# Substitutions in an antibody Fv against a dodecin domain-containing protein

The target was a dodecin domain-containing protein from unclassified Chloroflexota.

Target sequence: MPARRPKPAPAGPIVIRLVEASGDSTKSWDAAVLAAVKAAKVKAPVGVEVGRLWAELDGSKLSRYHASVKVAYREVQRSSARVSR

Starting Fv, with each chain numbered sequentially: VH: EVQLLESGGGLVQPGGSLRLSCAASGFTFSNHAMSWVRQAPGKGLEWVSAIQLDTVTTYYADSVKGRFTISRDNSKNTLYLQMNSLRAEDTAVYYCAKHHEFYTYIDFWGQGTLVTVSS VL: DIQMTQSPSSLSASVGDRVTITCRASQSVGKFLNWYQQKPGKAPKLLIYAASKLQSGVPSRFSGSGSGTDFTLTISSLQPEDFATYYCQQYYSKALTFGQGTKVEIK

Modelled complex:
Amino acid sequence: MPARRPKPAPAGPIVIRLVEASGDSTKSWDAAVLAAVKAAKVKAPVGVEVGRLWAELDGSKLSRYHASVKVAYREVQRSSARVSR
Amino acid sequence: EVQLLESGGGLVQPGGSLRLSCAASGFTFSNHAMSWVRQAPGKGLEWVSAIQLDTVTTYYADSVKGRFTISRDNSKNTLYLQMNSLRAEDTAVYYCAKHHEFYTYIDFWGQGTLVTVSS
Amino acid sequence: DIQMTQSPSSLSASVGDRVTITCRASQSVGKFLNWYQQKPGKAPKLLIYAASKLQSGVPSRFSGSGSGTDFTLTISSLQPEDFATYYCQQYYSKALTFGQGTKVEIK
Repeated sequence: MPARRPKPAPAGPIVIRLVEASGDSTKSWDAAVLAAVKAAKVKAPVGVEVGRLWAELDGSKLSRYHASVKVAYREVQRSSARVSR
Repeated sequence: EVQLLESGGGLVQPGGSLRLSCAASGFTFSNHAMSWVRQAPGKGLEWVSAIQLDTVTTYYADSVKGRFTISRDNSKNTLYLQMNSLRAEDTAVYYCAKHHEFYTYIDFWGQGTLVTVSS
Repeated sequence: DIQMTQSPSSLSASVGDRVTITCRASQSVGKFLNWYQQKPGKAPKLLIYAASKLQSGVPSRFSGSGSGTDFTLTISSLQPEDFATYYCQQYYSKALTFGQGTKVEIK
């Protein structure tokens, strides 16, 4: 007899988690922040808290923008023994 | 005076594992990104991996992705490289490298530790 | 990845010679380019950063130029301590890459 596939558990409560990440761009602070969000490698990011912005200089011009951030994302918290974080 | 002191190198068989350490002093370790760079005997320099100040943002060369893990402990001023599934082509001197605080280039290198992967 | 190609792979020169080493990037790296010196059995040492800026403590006979894809390291008057291997390295992308090196030998 083939093994029965278990039915998916109902979705548990949504938890907002934060993960730190850093990013940079030669274009802008916005691009540096988005690079940091990508570097966090989380599913379904919902927000970003900017901790620090700074930039490299080439003479009097900004040459590379840096951002340190916390990325907020949704995680489903399951109540069963199979939940992991 | 900046110092970077690598350790943990040695002889290992293919498929084996090693963990490299780099003890840092003479600068504020937590303000700097850090890298590992390797050099096979008689060959040029190859960047391996980098880790940002945040301890979680990491980058890897394609040749080591999935096998090597960079980490750091800012409270101990120490950089690490966990090397798994080692291959003969991983044989090299491994350098700990410090990035500049405000510019992203590598500005200081340790003396290196030799990793030899052979049957 | 951005590939860095140095030329020549090696050269022989005499003390006092003017030495020129070139580095070409496979795509533009702006001014995000370093030059390193490495002597046998030693760690690399930073010479030039941001294509043309001299690192503190590096003699003024070393200079760098270029932007985009084409870069040059020049030693205006070669000294005995300058016999070494020289590497360019881009830091524009997250995957840092080095040129293959140029060995400068005594003639």

All structures and binding effects described here were computed rather than measured.

## Step 1: L:Lys94 to tyrosine

Tyrosine in place of L:Lys94, in CDR-L3, reduced predicted binding. (L: and H: mark the antibody's light and heavy chains; residues without a prefix belong to the target.) Neither the starting design nor the variant could be placed reliably on the target, so no contact explained the loss of ground. The starting design remained the current lead.

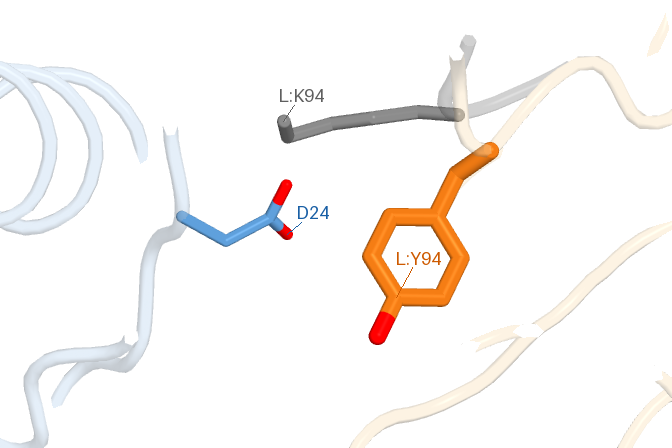
Tyrosine in place of L:Lys94, shown with Asp24; in close-ups the old side chain is gray, the new one orange and target residues blue. Throughout, dashed lines are the polar contacts of just the one model drawn; a bond that most other predictions lack is treated as absent in the text.

## Step 2: L:Lys31 to alanine, L:Phe32 to methionine, L:Tyr91 to serine

Alanine in place of L:Lys31 and methionine in place of L:Phe32, both in CDR-L1, were combined with serine in place of L:Tyr91 in CDR-L3. The modelled interaction got weaker, and all were discarded. The set removed a positive charge and two aromatic rings, but with the binding mode still uncertain, no single substitution could be blamed.

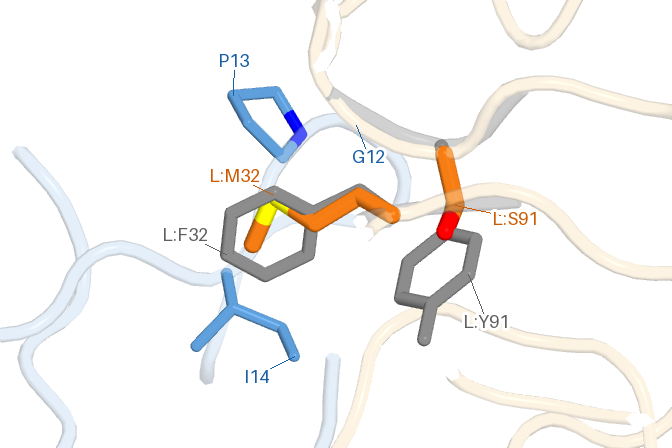
The L:Phe32 to methionine and L:Tyr91 to serine substitutions with Gly12, Pro13 and Ile14, the old binder laid onto the new pose.

## Step 3: H:Tyr103 to asparagine

Asparagine in place of H:Tyr103, in CDR-H3, was expected to enhance affinity, and the variant became the current lead. A credible pose emerged, in which the asparagine only grazed the strand residues Trp54, Glu56 and Leu57. Such light contact hardly explained the gain; removing the tyrosine may have helped the loop settle against the target.

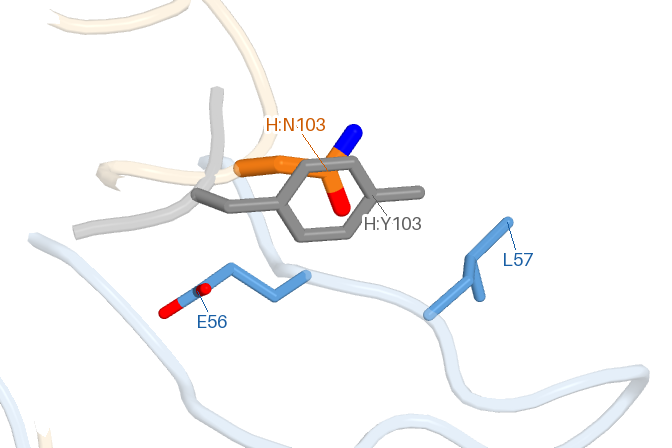
Asparagine in place of H:Tyr103, with Glu56 and Leu57.

## Step 4: L:Tyr92 to leucine

With leucine in place of L:Tyr92, in CDR-L3, predicted binding was essentially unchanged, and the tyrosine was retained. Both residues hydrogen-bonded to Arg64 through their own backbone. Main-chain bonds can survive a change of side chain, which probably explained the tolerance here.

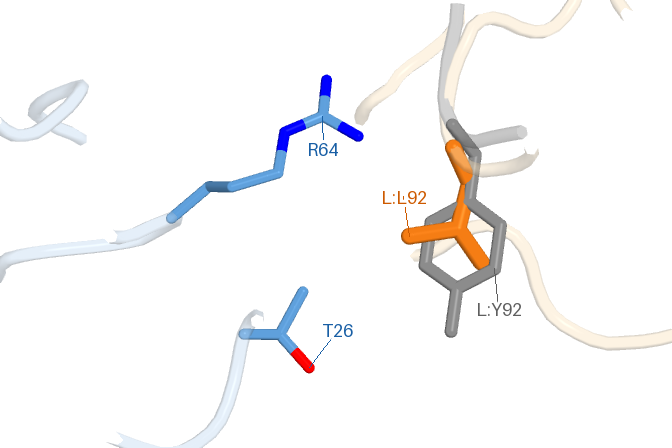
Leucine in place of L:Tyr92, with Thr26 and Arg64.

## Step 5: H:Phe102 to aspartate

The modelled interface deteriorated sharply with aspartate in place of H:Phe102, in CDR-H3, so phenylalanine stayed. The ring had rested lightly against Arg52, Trp54, Ala55 and Glu56, whereas the variant had no dependable pose. A small carboxylate is costly to strip of water, and it may have been a poor partner for the Trp54 ring and the like-charged Glu56.

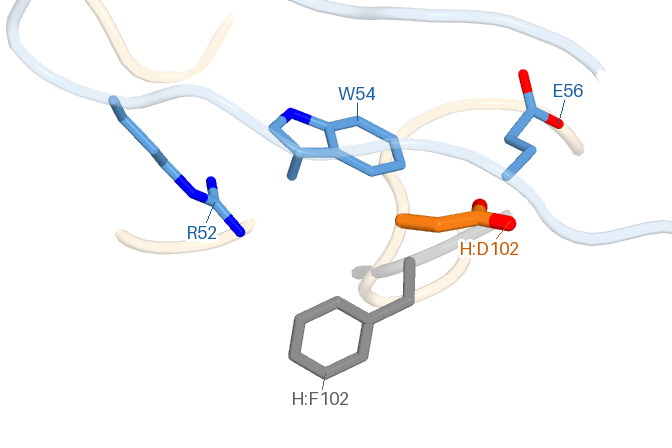
Aspartate in place of H:Phe102, with Arg52, Trp54 and Glu56, the variant laid onto the earlier design's pose.

## Step 6: L:Lys94 to valine

Valine in place of L:Lys94 was predicted to destabilize the complex and was rejected. In the current lead the lysine formed a salt bridge with Asp24; with valine, the placement of the antibody became uncertain. Neither valine nor the tyrosine of step 1 could pair with a carboxylate, suggesting that the positive charge mattered.

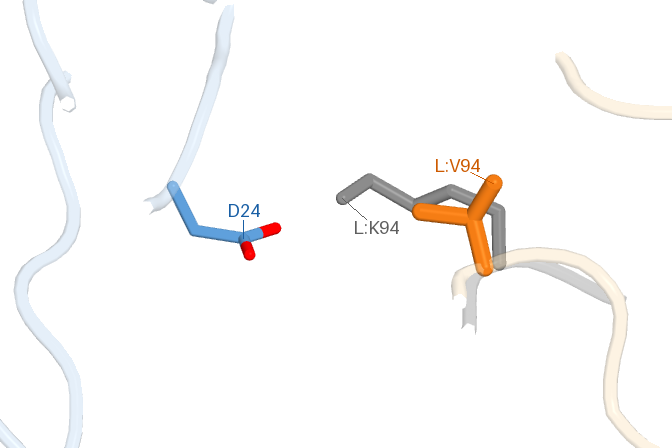
Valine in place of L:Lys94, with Asp24.

## Step 7: H:Leu53 to tryptophan, H:Thr57 to proline, L:Phe32 to tryptophan

This step put tryptophan in place of H:Leu53 and proline in place of H:Thr57, both in CDR-H2, along with tryptophan in place of L:Phe32. Predicted binding was greatly reduced, and none was kept.

Previously, H:Leu53 had brushed Arg52, H:Thr57 had packed on Ser22 and hydrogen-bonded to its backbone, and L:Phe32 had lain against Ser63 and Arg64. No reliable pose survived. Proline lacks threonine's hydroxyl and either tryptophan could have crowded the interface, but these effects could not be separated.

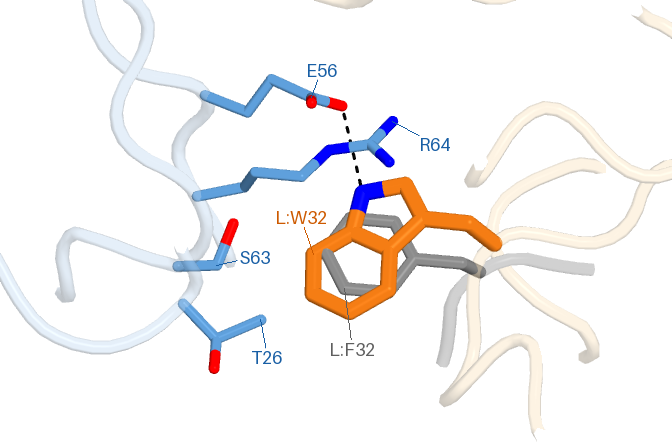
Tryptophan in place of L:Phe32, with Thr26, Glu56, Ser63 and Arg64.

## Step 8: L:Phe32 to glutamate

Glutamate alone in place of L:Phe32 made the modelled interaction much weaker, so the current lead stood. The ring's packing on Ser63 and Arg64 gave way to an unresolved binding mode. Although glutamate could in principle pair with arginine, the result suggested that this patch preferred a flat, uncharged partner, perhaps also because Glu56 lay nearby.

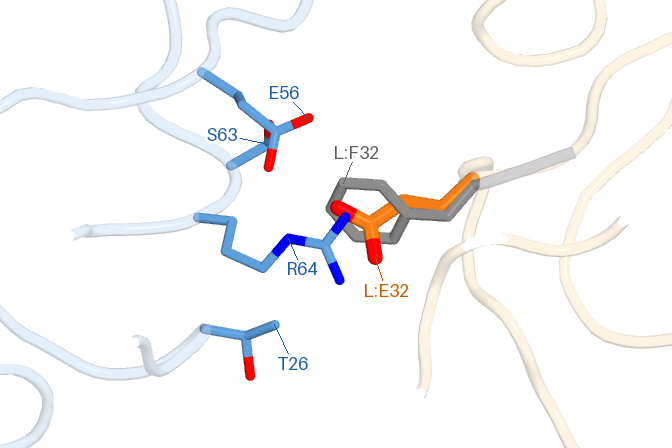
Glutamate in place of L:Phe32, with Thr26, Glu56, Ser63 and Arg64, the variant laid onto the earlier design's pose.

## Step 9: H:His100 to tyrosine

Tyrosine in place of H:His100, in CDR-H3, was expected to enhance affinity greatly, and it was carried forward. Histidine had made no consistent contact, whereas tyrosine packed on Trp54, plausibly because its larger ring could reach the indole.

The surrounding contacts shifted too. H:Asn31 gained a backbone hydrogen bond to Arg52, H:Leu53 packed on that arginine, and H:Asp54 packed on Glu20. Meanwhile H:Thr57 lost its packing on Ser22, and H:Thr104 lost hydrogen bonds to Glu56 and Arg64. The benefit may therefore have included a reseating of the heavy chain.

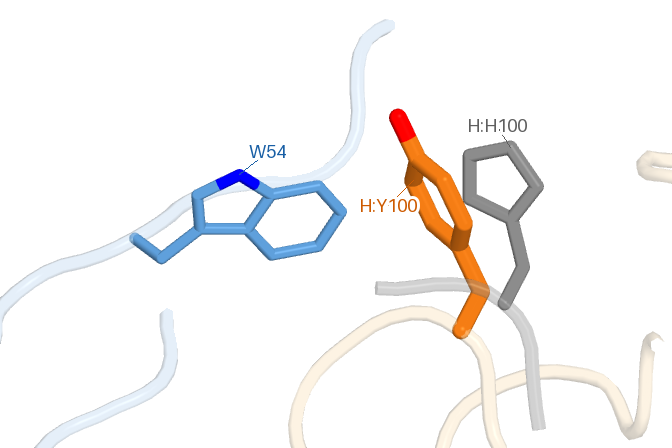
Tyrosine in place of H:His100, with Trp54.

## Step 10: L:Tyr92 to leucine, with H:Tyr100 present

Leucine in place of L:Tyr92 was tried again, and this time the modelled interface deteriorated severely. It was not adopted. Tyrosine had held its backbone hydrogen bond to Arg64, but the variant could not be positioned with confidence. That contact did not explain the contrast with step 4; the effect of this substitution apparently depended on the rest of the antibody.

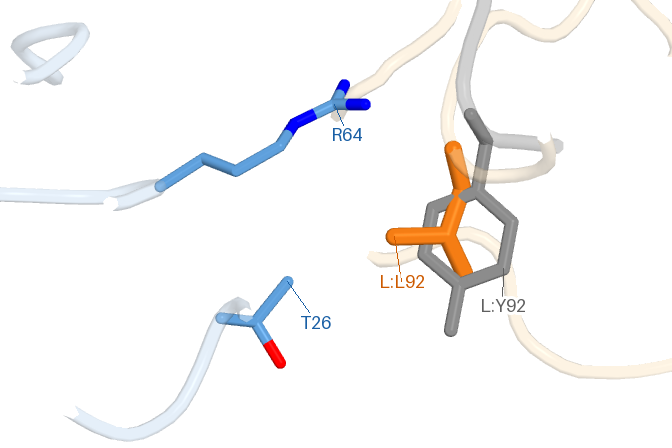
Leucine in place of L:Tyr92 in the H:Tyr100 background, with Thr26 and Arg64.

## Step 11: L:Tyr91 to arginine

Predicted binding was reduced by arginine in place of L:Tyr91, and the current lead was kept. The arginine preserved the backbone hydrogen bond to Arg64 and added a salt bridge with Glu56, but it also brought positive charge close to Arg64. Elsewhere, H:Tyr100 came off Trp54, H:Leu53 lost its packing on Arg52, and H:Asn31 lost its bond to that arginine. Repulsion and these losses seemed to outweigh the new ion pair.

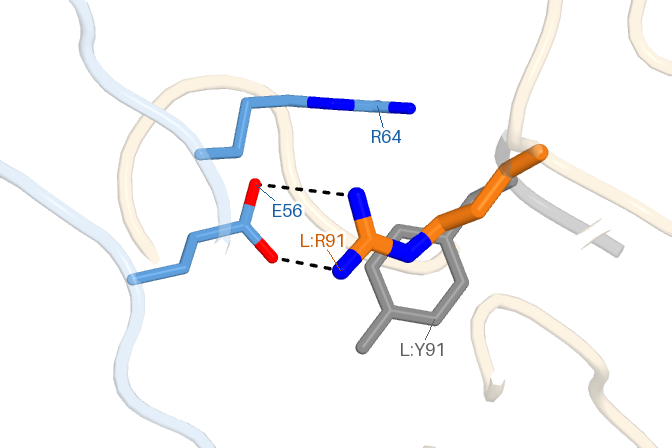
Arginine in place of L:Tyr91, with Glu56 and Arg64.

## Step 12: H:Leu53 to glutamine

Glutamine in place of H:Leu53 left the modelled interaction about as strong as before and was not retained. Leucine had packed on Arg52, which glutamine merely skimmed. H:Phe102 gained packing on Ser22, while H:Asn31 lost its backbone bond to Arg52 and H:Thr104 its packing on His66. The leucine contact thus appeared dispensable.

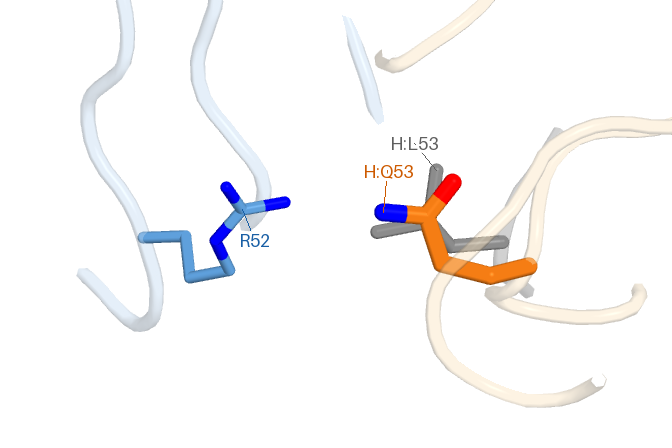
Glutamine in place of H:Leu53, with Arg52.

## Step 13: H:Asn103 to phenylalanine, L:Tyr91 to arginine, L:Tyr92 to leucine

Phenylalanine in place of H:Asn103, arginine in place of L:Tyr91 and leucine in place of L:Tyr92 were introduced together. The combination was predicted to stabilize the complex and became the current lead.

Like the asparagine before it, H:Phe103 made only glancing contact with Asp24 and His66. L:Arg91 again bridged to Glu56 while lying close to Arg64, and both light-chain positions kept their backbone bonds to Arg64. H:Thr57 gained packing on Ala39 in the target's helix, and L:Phe32 traded packing on Glu56 for the loop residue Thr26. H:Leu53 lost its packing on Arg52.

Each light-chain substitution had reduced predicted binding when made alone in the same lead, so the effects were not additive. Phenylalanine was never tested alone, and the credit belonged to the whole set.

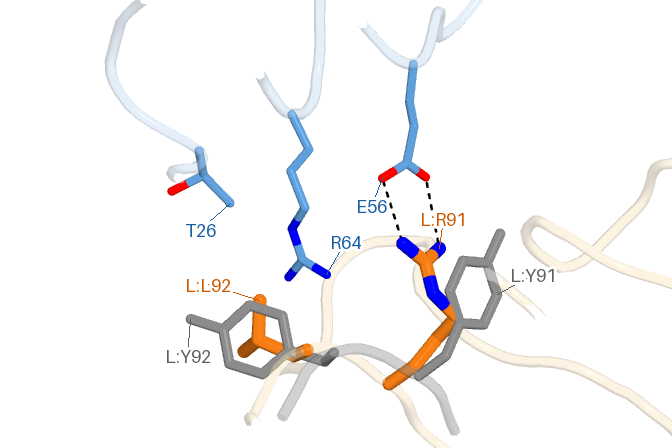
Arginine in place of L:Tyr91 and leucine in place of L:Tyr92, with Thr26, Glu56 and Arg64.

## Step 14: H:Asp54 to threonine, H:Thr57 to asparagine, L:Leu92 to tyrosine

Threonine in place of H:Asp54 and asparagine in place of H:Thr57, in CDR-H2, accompanied tyrosine in place of L:Leu92. Expected affinity barely moved, and the set was not kept.

The aspartate had packed on Glu20 and Ala21 and bonded to the side chain and backbone of Ser22; threonine instead packed on Glu20 and bonded to its backbone. H:Asn57 kept the bond to the Ser22 backbone but lost Ala39, and L:Tyr92 kept the backbone bond to Arg64. H:Gln52 exchanged packing on Ser22 for hydrogen bonds to Ser22 and Asp24, while H:Asn31 bonded to Arg52. One polar network seemed to have replaced another of similar worth.

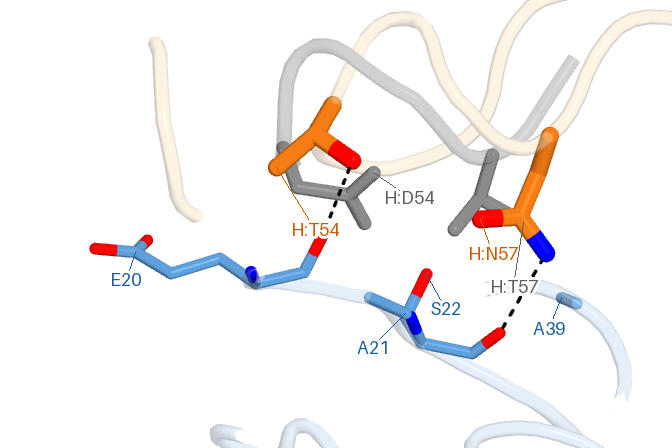
Threonine in place of H:Asp54 and asparagine in place of H:Thr57, with Glu20, Ala21, Ser22 and Ala39.

## Step 15: H:Asn31 to arginine

With arginine in place of H:Asn31, in CDR-H1, predicted binding held steady, and asparagine stayed. The asparagine had scarcely reached Arg52. The longer arginine packed against it but brought like charges together, so the added contact and the repulsion may have cancelled.

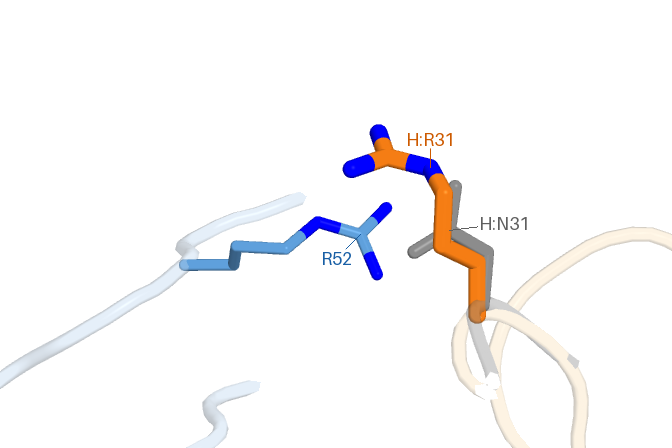
Arginine in place of H:Asn31, with Arg52.

## Step 16: H:Thr57 to aspartate

The modelled interaction got weaker with aspartate in place of H:Thr57, and the substitution was dropped. Packing on Ala39 persisted, but the hydrogen bond to the Ser22 backbone disappeared. H:Gln52 traded packing on Ser22 for a bond to Asp24, and H:Asp54 lost its packing on Glu20. Threonine and asparagine can donate a side-chain hydrogen bond, whereas ionized aspartate cannot, which may explain why only they held that backbone.

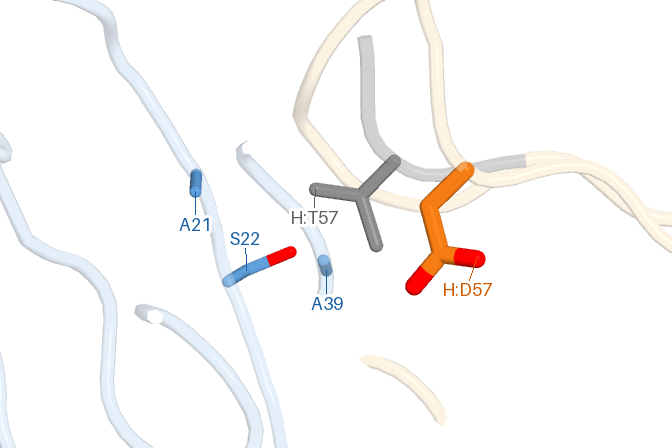
Aspartate in place of H:Thr57, with Ala21, Ser22 and Ala39.

## Step 17: L:Leu92 to phenylalanine

Phenylalanine in place of L:Leu92 had no appreciable effect on predicted binding, so leucine remained. The backbone hydrogen bond to Arg64 was preserved. In this background, the main chain seemed to matter more than whether the side chain was aliphatic or aromatic.

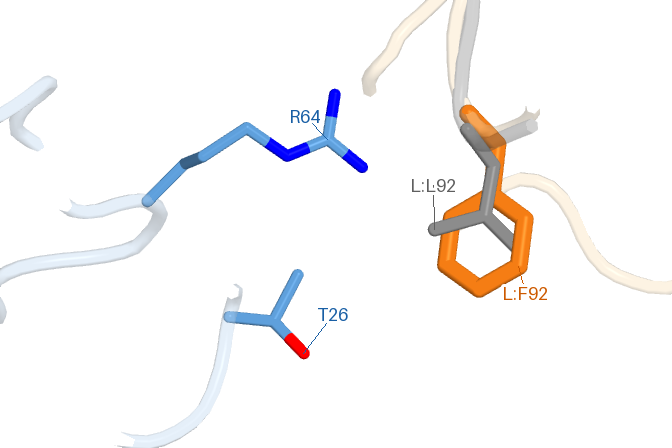
Phenylalanine in place of L:Leu92, with Thr26 and Arg64.

## Step 18: H:Glu101 to tyrosine

Tyrosine in place of H:Glu101, in CDR-H3, was expected to reduce affinity and was not taken forward. Both residues packed on Trp54, but only glutamate formed a salt bridge with Arg52. H:Phe102 also lost its packing on Ala67 and Ser68, and H:Thr104 moved from His66 to Trp54. A new hydrogen bond from H:Asn31 to Arg52 apparently did not compensate, suggesting that the ion pair helped to position the loop.

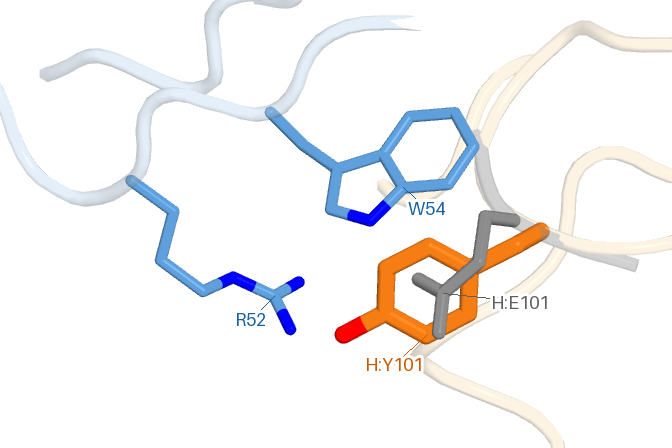
Tyrosine in place of H:Glu101, with Arg52 and Trp54.

## The final design and what the target wants

The best design overall came from step 13 and differed from the start by H:Tyr100, H:Phe103, L:Arg91 and L:Leu92. Its predicted binding was greatly improved, although confidence in the modelled interface was only moderate.

Final Fv: VH: EVQLLESGGGLVQPGGSLRLSCAASGFTFSNHAMSWVRQAPGKGLEWVSAIQLDTVTTYYADSVKGRFTISRDNSKNTLYLQMNSLRAEDTAVYYCAKHYEFFTYIDFWGQGTLVTVSS VL: DIQMTQSPSSLSASVGDRVTITCRASQSVGKFLNWYQQKPGKAPKLLIYAASKLQSGVPSRFSGSGSGTDFTLTISSLQPEDFATYYCQQRLSKALTFGQGTKVEIK

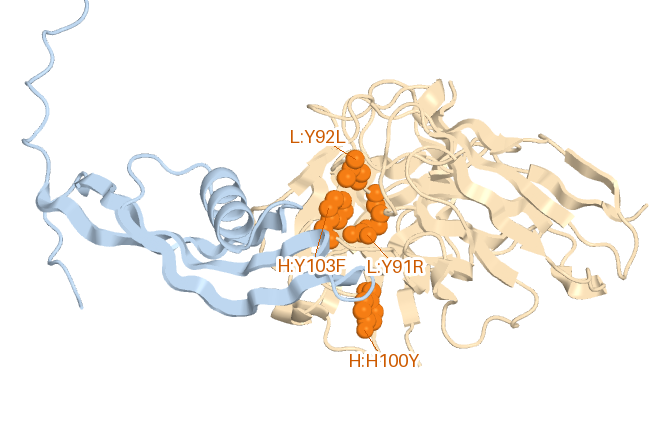
The whole final complex, with the target pale blue, the binder pale orange and side chains that differ from the start as orange spheres.

The predictions favored a binder that covered the target's strands with aromatic rings and well-placed charges. In CDR-H3, this meant tyrosine at H:100 against Trp54, an acid at H:101 for Arg52, and phenylalanine at H:102 across Arg52, Trp54, His66, Ala67 and Ser68, with H:Thr104 packing on Glu56 and His66. In CDR-H2, they favored small polar residues at H:54 and H:57 to bond with the strand from Glu20 to Ser22, preferably with a neutral donor at H:57.

On the light chain, the models favored phenylalanine at L:32 against Thr26, Ser63 and Arg64, lysine at L:94 for Asp24, and backbone bonds from L:91 and L:92 to Arg64. L:Lys31 paired with Asp58 and L:Lys53 bonded to the Leu57 backbone, though neither was tested alone. Arginine at L:91, facing Glu56, was favored only in combination.

The predictions argued against acids at H:102, L:32 and H:57, and against removing the charges of H:Glu101 or L:Lys94. They also cautioned against assuming that a substitution at L:91 or L:92 would behave the same way once other positions had changed.